An arginine stands on a helix at one edge of this binding site on uroporphyrinogen-III synthase from Gammaproteobacteria, its positive charge beside a largely nonpolar stretch of proline, valine, leucine and alanine. A minibinder of 65 residues, folded into three helices, was modelled against that surface and changed one replacement at a time. Every structure and binding outcome here came from computation, and none was measured.

The target sequence: MGKGLLLTRPAGFNDALTVACRQQGIPSFEAPLIKIVPCSTPLIEPRFAQPEAGQVQIYTSRNAVMFADPVILANARRPEVRVFGVGSATASQLKNLGIDAIAPQKPGSEALLELPFFKQIRNLQVTLVTGLGGRELLETTLRDRGATVVRVACYAREKVIRPDLDQIVSTRGFDHILITSVDLLAGLTANLGGPLISSVTLCVTAPRIASAAVDQGYQRIISAEDASSDRIVSALADIIWSR

The starting binder: SKSEKSERFLKDYIEIKKIQRRLMKRGELSEQDERFIKRFAKSYVKQFGGISEEELIELIIKQGQ

Predicted structure:
Amino acid sequence: MGKGLLLTRPAGFNDALTVACRQQGIPSFEAPLIKIVPCSTPLIEPRFAQPEAGQVQIYTSRNAVMFADPVILANARRPEVRVFGVGSATASQLKNLGIDAIAPQKPGSEALLELPFFKQIRNLQVTLVTGLGGRELLETTLRDRGATVVRVACYAREKVIRPDLDQIVSTRGFDHILITSVDLLAGLTANLGGPLISSVTLCVTAPRIASAAVDQGYQRIISAEDASSDRIVSALADIIWSR
Amino acid sequence: SKSEKSERFLKDYIEIKKIQRRLMKRGELSEQDERFIKRFAKSYVKQFGGISEEELIELIIKQGQ
Repeated sequence: MGKGLLLTRPAGFNDALTVACRQQGIPSFEAPLIKIVPCSTPLIEPRFAQPEAGQVQIYTSRNAVMFADPVILANARRPEVRVFGVGSATASQLKNLGIDAIAPQKPGSEALLELPFFKQIRNLQVTLVTGLGGRELLETTLRDRGATVVRVACYAREKVIRPDLDQIVSTRGFDHILITSVDLLAGLTANLGGPLISSVTLCVTAPRIASAAVDQGYQRIISAEDASSDRIVSALADIIWSR
Repeated sequence: SKSEKSERFLKDYIEIKKIQRRLMKRGELSEQDERFIKRFAKSYVKQFGGISEEELIELIIKQGQ
């Protein structure tokens, strides 16, 4: 039993992968390292009640869609509002809400800023629906290009301390760890004992995460390029059952 | 007061997020959760406007799906 998948994403984000693991006979254990919470003054300000021609909304994450003020989402449904997600998963979540959103083919703020629309945004009003903290690249670049940017921070990430993590990994054998963000990696490193860092296997979903993992001392890193549950499980099945 | 209303609204909004998480995990709402959503939507629209009760309820439910 020394080979199982540790699921560290926030509660509620691991259900599809848990089902996929069960279907393939791969043990999994849910141990969230980040908790997603609403911001303390969440909604009413800035209330964006005036969609006009040339109005733009950008959602930086699935959490931004989940925690956005309902008034902002209602405005996003109107045809005069142009709506973007920084990745296809975010855009799909918006589509489930009846919001027609565009995403770049490659996810990320850099790819979004390269779309033709964002090359000529002078005097447009952009609502950036996001979480507390994070990168300032979108906000800074859009303002430099002449847009008026209103930042709406609708959620925060709280770190979770797990004193039991070493036992889960080493004693219970959940030593293959899915890491889908740099924040989760930082949480893992903060909770995981030093000897285990060199011995666990990380399953990462982006090159940026892989690079950060190498810098933090992780030595066994595999790629789950599209982060779909089937792809992650297939990669793990090859590794776990070949041993 | 305004401070008391803001604190009560935040508590209710946090409960809405818990309800949405339950809906996401279980695929259905309890009768108690449905009643809470409806009361929240009525109070929200009375206090803030900008959206109908029907659209607000729909969005809350769809955010949890």

In the starting model, the binder's first helix lay against target residues Pro38, Ser40, Pro42, Met66 and Phe67. Its second helix reached the target's Ile44, Asp69 and Val71, and its third ran past Pro70, Leu73 and Ala74, meeting that arginine, Arg77. Each candidate was made from the current lead, initially this design, and compared with it.

The first candidate was Y13I. In the binder's first helix, Tyr13 rested against target Pro38 and Pro42 and hydrogen bonded to the backbone of Phe67. So here was the deal with Y13I: it was predicted to bind worse. The variant could not be placed reliably on the target. Isoleucine has neither a broad ring nor a hydroxyl, so it probably could not stand in for either interaction. Tyr13 stayed.

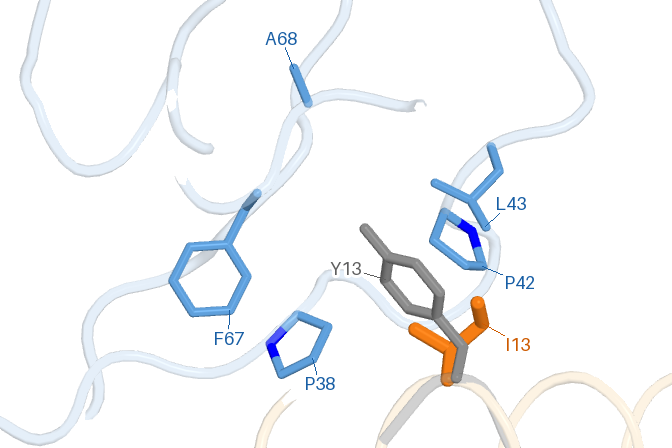
Y13I laid onto the earlier pose, with the old side chain in gray, the new one in orange, and target residues including Pro38, Pro42 and Phe67 in blue. The close-ups each come from a single predicted structure, whose polar contacts are dashed; only those that persist from model to model count as bonds in the text.

K25R changed a first-helix lysine that had no lasting contact with the target. With K25R in place, modelled binding was about the same as for the current lead. The arginine found no regular partner either, as might be expected when one positive side chain replaces another outside the interface. The binder kept Lys25.

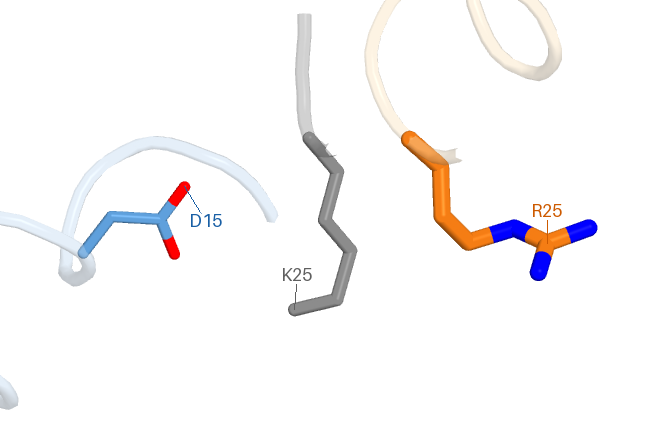
K25R, shown with target Asp15.

L56W replaced a leucine in the binder's third helix that leaned on target Pro70. With L56W, the binder was expected to grip the target far worse. No dependable bound arrangement emerged, perhaps because tryptophan's double ring needed more room than the space beside Pro70 allowed. The replacement was dropped.

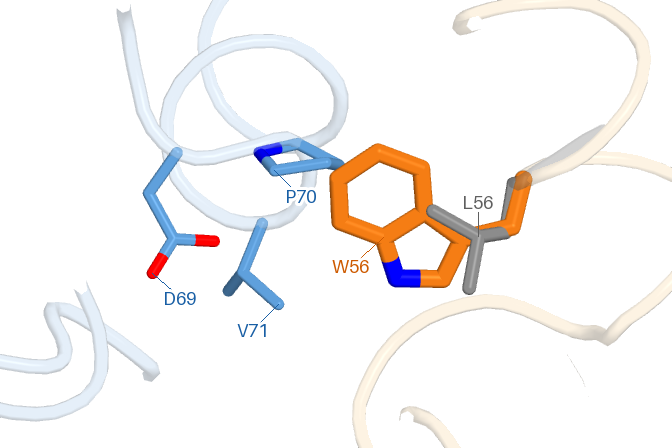
L56W laid onto the earlier pose, beside target Asp69, Pro70 and Val71.

Q63F came further along the same helix. The binder's Gln63 hydrogen bonded to the target backbone at Val65, Met66 and Ala68, while touching Leu73 and Leu97. By the prediction, Q63F likely disfavored complex formation. The variant's position on the target was uncertain. A glutamine amide can both donate and accept hydrogen bonds, and a phenyl ring would presumably leave those backbone groups without a partner. Gln63 remained.

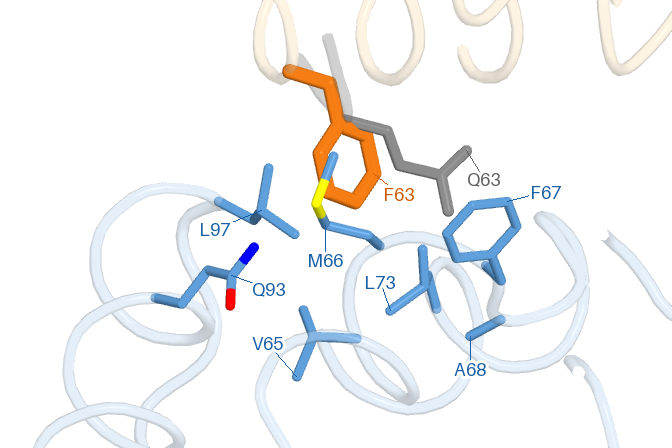
Q63F among target Val65, Met66, Ala68, Leu73 and Leu97.

K62L altered the binder residue next door, a lysine whose positive charge sat close to that of target Arg77. The K62L variant's computed binding outperformed the current lead's. Leu62 settled against target Leu97, although the binder's Phe48 lost its contact with target Ile44. The gain plausibly came from trading charge repulsion for a nonpolar contact, and K62L was carried forward.

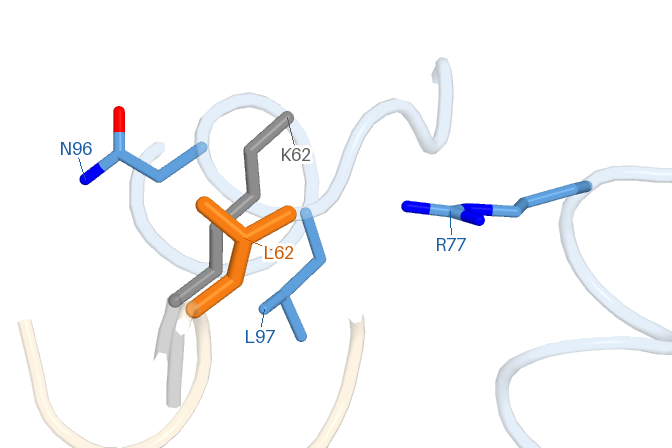
K62L with target Arg77, Asn96 and Leu97.

F48Y added a hydroxyl to Phe48 in the binder's second helix, which now lay against target Pro46. The predicted outcome for F48Y was essentially no change in affinity. Tyr48 touched target Ile44 instead, while the binder's Ile51 came away from target Pro70. These rearrangements seemed to bring no net benefit, and the lead kept phenylalanine.

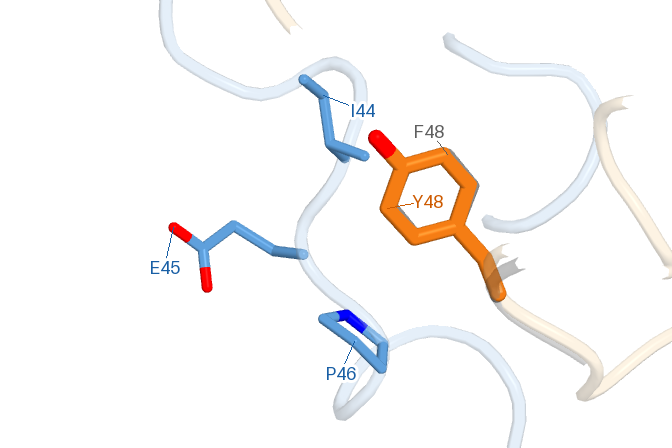
F48Y near target Ile44, Glu45 and Pro46.

K17H replaced a first-helix lysine that hydrogen bonded to the backbone of target Met66 and lay against Phe67. Here was the story with K17H: in the model, it bound the target better. His17 lacked that hydrogen bond but nestled against both target Pro38 and Phe67. A compact, flat ring may suit those two cyclic side chains better than a long, flexible lysine does. The current lead became K17H+K62L.

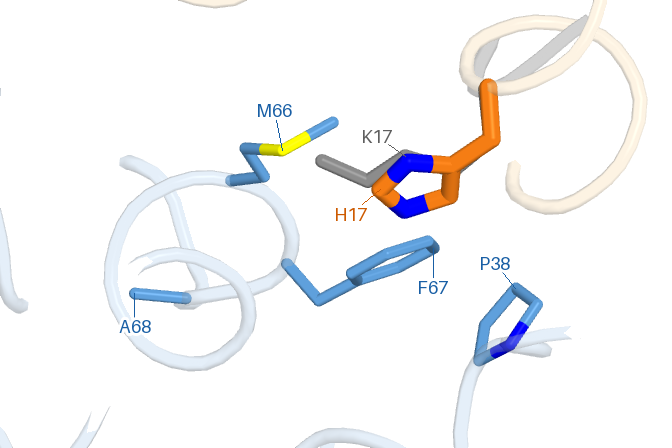
K17H beside target Pro38, Met66 and Phe67.

L62Y put tyrosine where the binder's Leu62 touched target Leu97. With L62Y in place, predicted binding was much weaker than for the current lead. Tyr62 held no consistent contact, the binder shifted on the target, and its Tyr44 lost touch with target Val71. The larger, more rigid ring apparently could not use the spot that leucine filled, so Leu62 stayed.

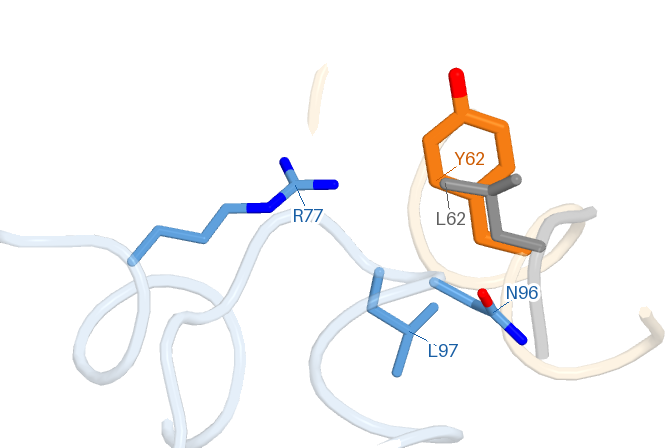
L62Y with target Arg77, Asn96 and Leu97.

L62K exchanged that same leucine, still against target Leu97, for the original lysine. With L62K, the binder was computed to grip the target far worse. It had no trustworthy bound position, so there were no new contacts to read. Giving up the nonpolar contact and restoring a positive charge near target Arg77 was the likely cost, even with His17 present. Leucine was retained.

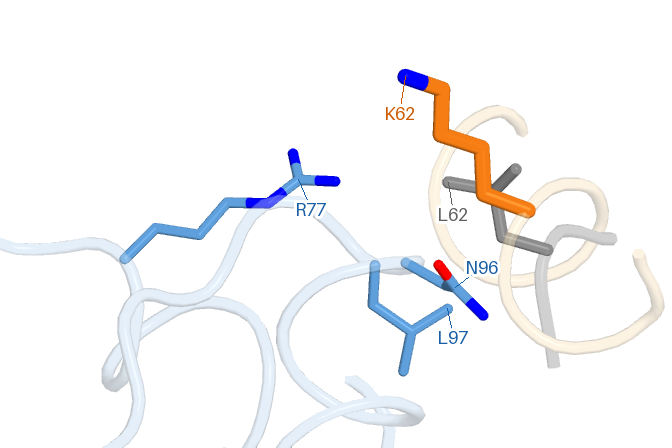
L62K alongside target Arg77, Asn96 and Leu97.

Y44N changed the binder's Tyr44, a second-helix residue that hydrogen bonded to target Asp69 and rested on Val71. According to the model, Y44N likely disfavored complex formation, and by a wide margin. The prediction did not settle on a convincing complex. Asparagine can form hydrogen bonds, but it probably lacked the reach and nonpolar surface of tyrosine. The lead was unchanged.

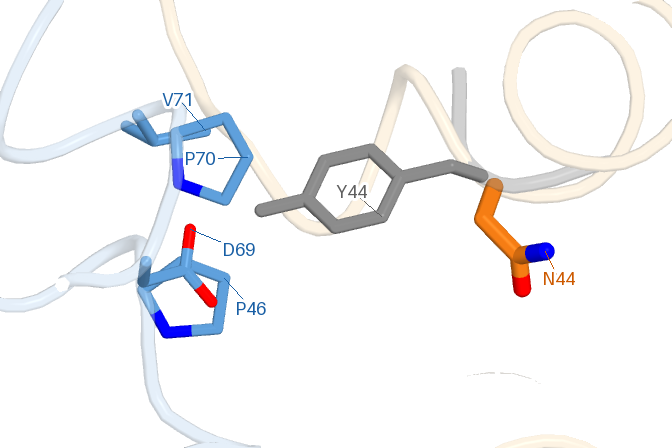
Y44N laid onto the earlier pose, near target Asp69, Pro70 and Val71.

E58I replaced a glutamate in the binder's third helix that formed a salt bridge with target Arg77. The E58I variant's predicted binding fell far short of the current lead's. Where it would sit on the target was unclear. Isoleucine cannot pair with a positive charge, which suggests that the salt bridge mattered. Glu58 was kept.

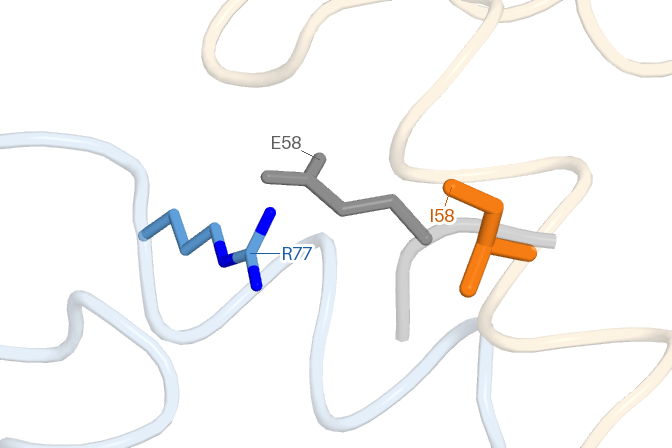
E58I and target Arg77.

L10F changed a first-helix leucine that touched target Ser40. For L10F, the forecast was roughly unchanged affinity. Phe10 spread across target Cys39, Ser40 and Pro42, and the contacts did not explain why this wider footprint brought no gain. The binder kept Leu10.

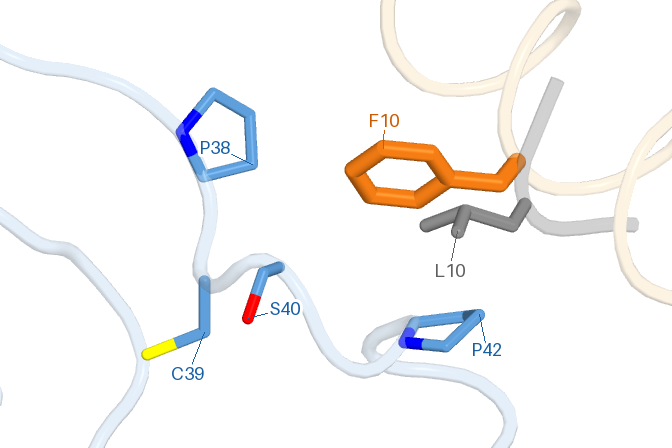
L10F with target Pro38, Cys39, Ser40 and Pro42.

F48I returned to the binder's Phe48, which in the current lead lay against target Ile44. So here was the deal with F48I: it was expected to bind the target better. Ile48 met target Leu43 and Ala49. Elsewhere, binder Phe9 gained a contact with target Leu43 as binder Tyr13 lost one, and binder Tyr44 reached target Pro70. A smaller, branched side chain may have let the helices seat more comfortably than either aromatic ring had. The current lead became K17H+F48I+K62L.

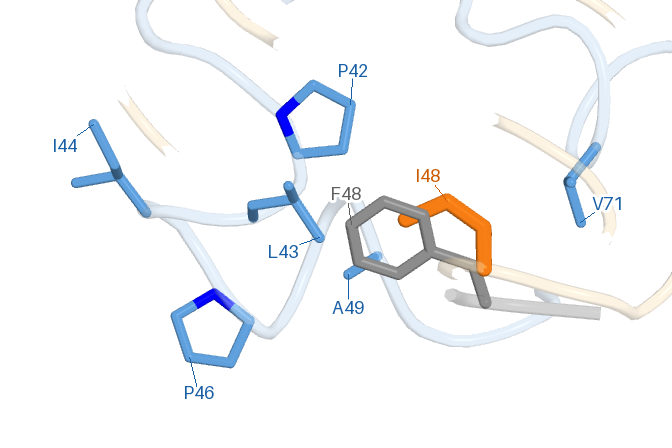
F48I among target Leu43, Ile44, Ala49 and Val71.

H17K restored the starting lysine where the binder's His17 touched target Pro38 and Phe67. With H17K in place, computed binding was far weaker than for the current lead. The model offered no reliable placement for this variant. The result supported the idea that a ring fits this patch better than a flexible, charged chain, and His17 stayed.

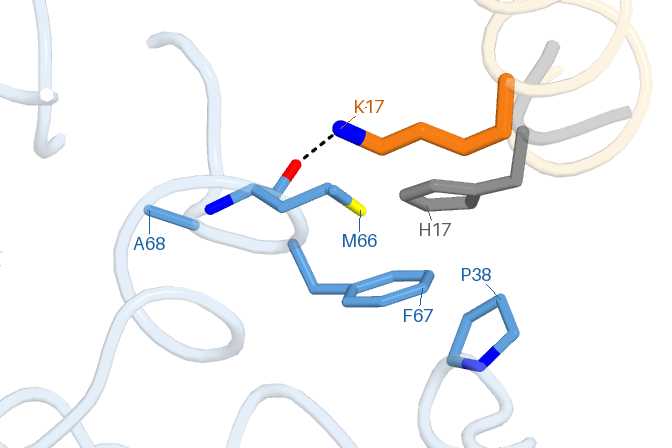
H17K beside target Pro38, Met66 and Phe67.

L56V shortened the binder's Leu56, which sat against target Pro70. With L56V, the binder was predicted to grip the target better. Val56 still touched Pro70, and contacts appeared between binder Ile48 and target Val71, binder Leu59 and target Pro70, and binder Gln63 and target Leu97. The binder's Phe9 and Ile48 both let go of target Leu43. Together with the tryptophan result, this suggested that less bulk here lets neighboring side chains approach the target. L56V joined the lead.

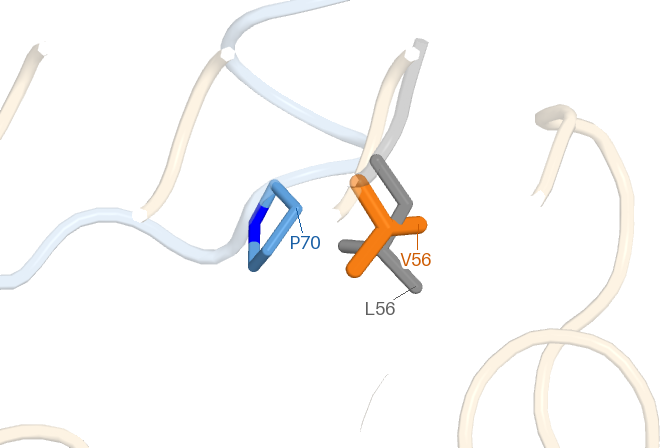
L56V and target Pro70.

Y44I replaced the binder's Tyr44, which by now covered target Pro70 and Val71 and hydrogen bonded to the Val71 backbone. In the calculation, Y44I likely disfavored complex formation. The new isoleucine only grazed the target's Ile44 and Val71. Binder residues Ile51 and Leu59 lost target Pro70 while binder Ile60 picked it up, and binder Tyr13 moved its hydrogen bond from the side chain of target Asp69 to its backbone. As with asparagine, a shorter residue seemed unable to combine packing and hydrogen bonding as tyrosine did. Tyr44 remained.

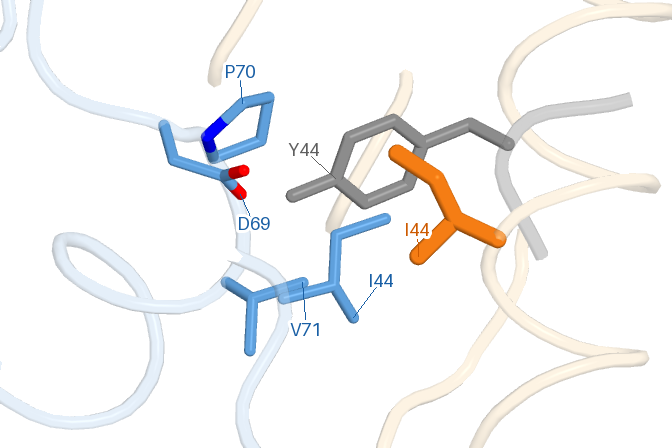
Y44I with the target's Ile44, Asp69, Pro70 and Val71.

E55V changed a third-helix glutamate that touched target Ala74 and made a salt bridge with Arg77. The E55V variant's modelled binding badly underperformed the current lead's. Val55 made only glancing contact with those two residues, and the binder moved out of its earlier position. Valine probably lacked both the length and the charge to hold this edge of the interface, so Glu55 was retained.

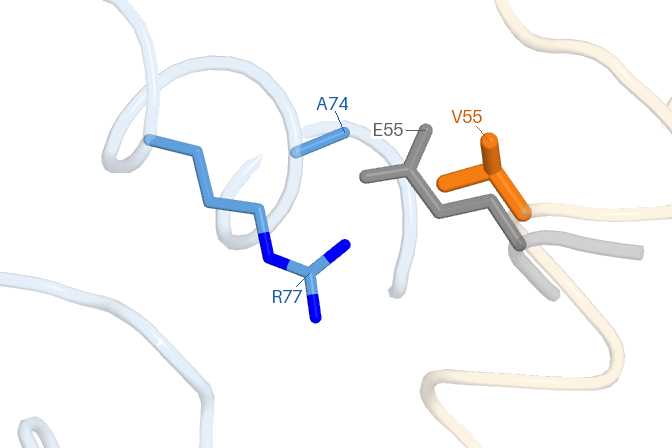
E55V near target Ala74 and Arg77.

K2Y replaced a lysine at the start of the binder's first helix that had no persistent partner on the target. The predicted outcome for K2Y was about the same affinity. Tyr2 merely brushed target Glu45, apparently too lightly to matter, and the replacement was not kept.

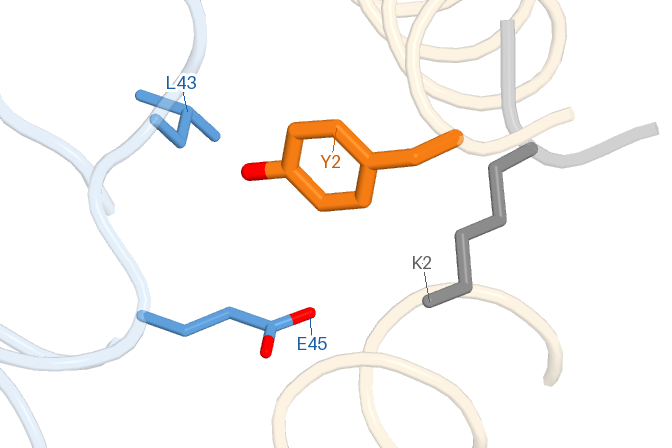
K2Y with target Leu43 and Glu45, the old binder laid onto the new pose.

The best design overall was K17H+F48I+L56V+K62L. It was predicted to bind far better than the starting design, and its interface was modelled with confidence.

Its sequence: SKSEKSERFLKDYIEIHKIQRRLMKRGELSEQDERFIKRFAKSYVKQIGGISEEEVIELIILQGQ

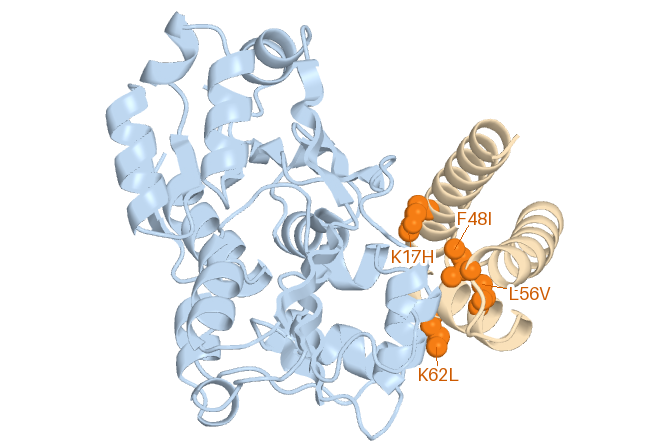
The whole final complex, with the target in pale blue, the binder in pale orange, and the side chains of K17H+F48I+L56V+K62L as orange spheres.

The predictions favored a binder that met target Arg77 with negative charge. Binder Glu55 and Glu58 both formed salt bridges to it, and a nonpolar replacement at either was very costly. At nearby binder position 62, they favored leucine against target Leu97 over a positively charged lysine or a bulky tyrosine.

Around target Pro70 and Val71, the models preferred compact nonpolar side chains, with the binder's Ile48 and Val56 packing alongside its Ile51 and Leu59. At binder position 17, they preferred histidine to lysine against target Pro38 and Phe67. They also favored side chains able to hydrogen bond to the target's backbone, namely Tyr13, Tyr44 and Gln63. The binder's Arg21 made such bonds too, to target Ala11 and Ile36 in the final model, although it was never varied.

The replacements tried at binder positions 2, 10 and 25 made little computed difference. By these predictions, the things to avoid were crowding target Pro70, placing positive charge beside target Arg77, and giving up the binder's acidic pair, its two interface tyrosines or Gln63.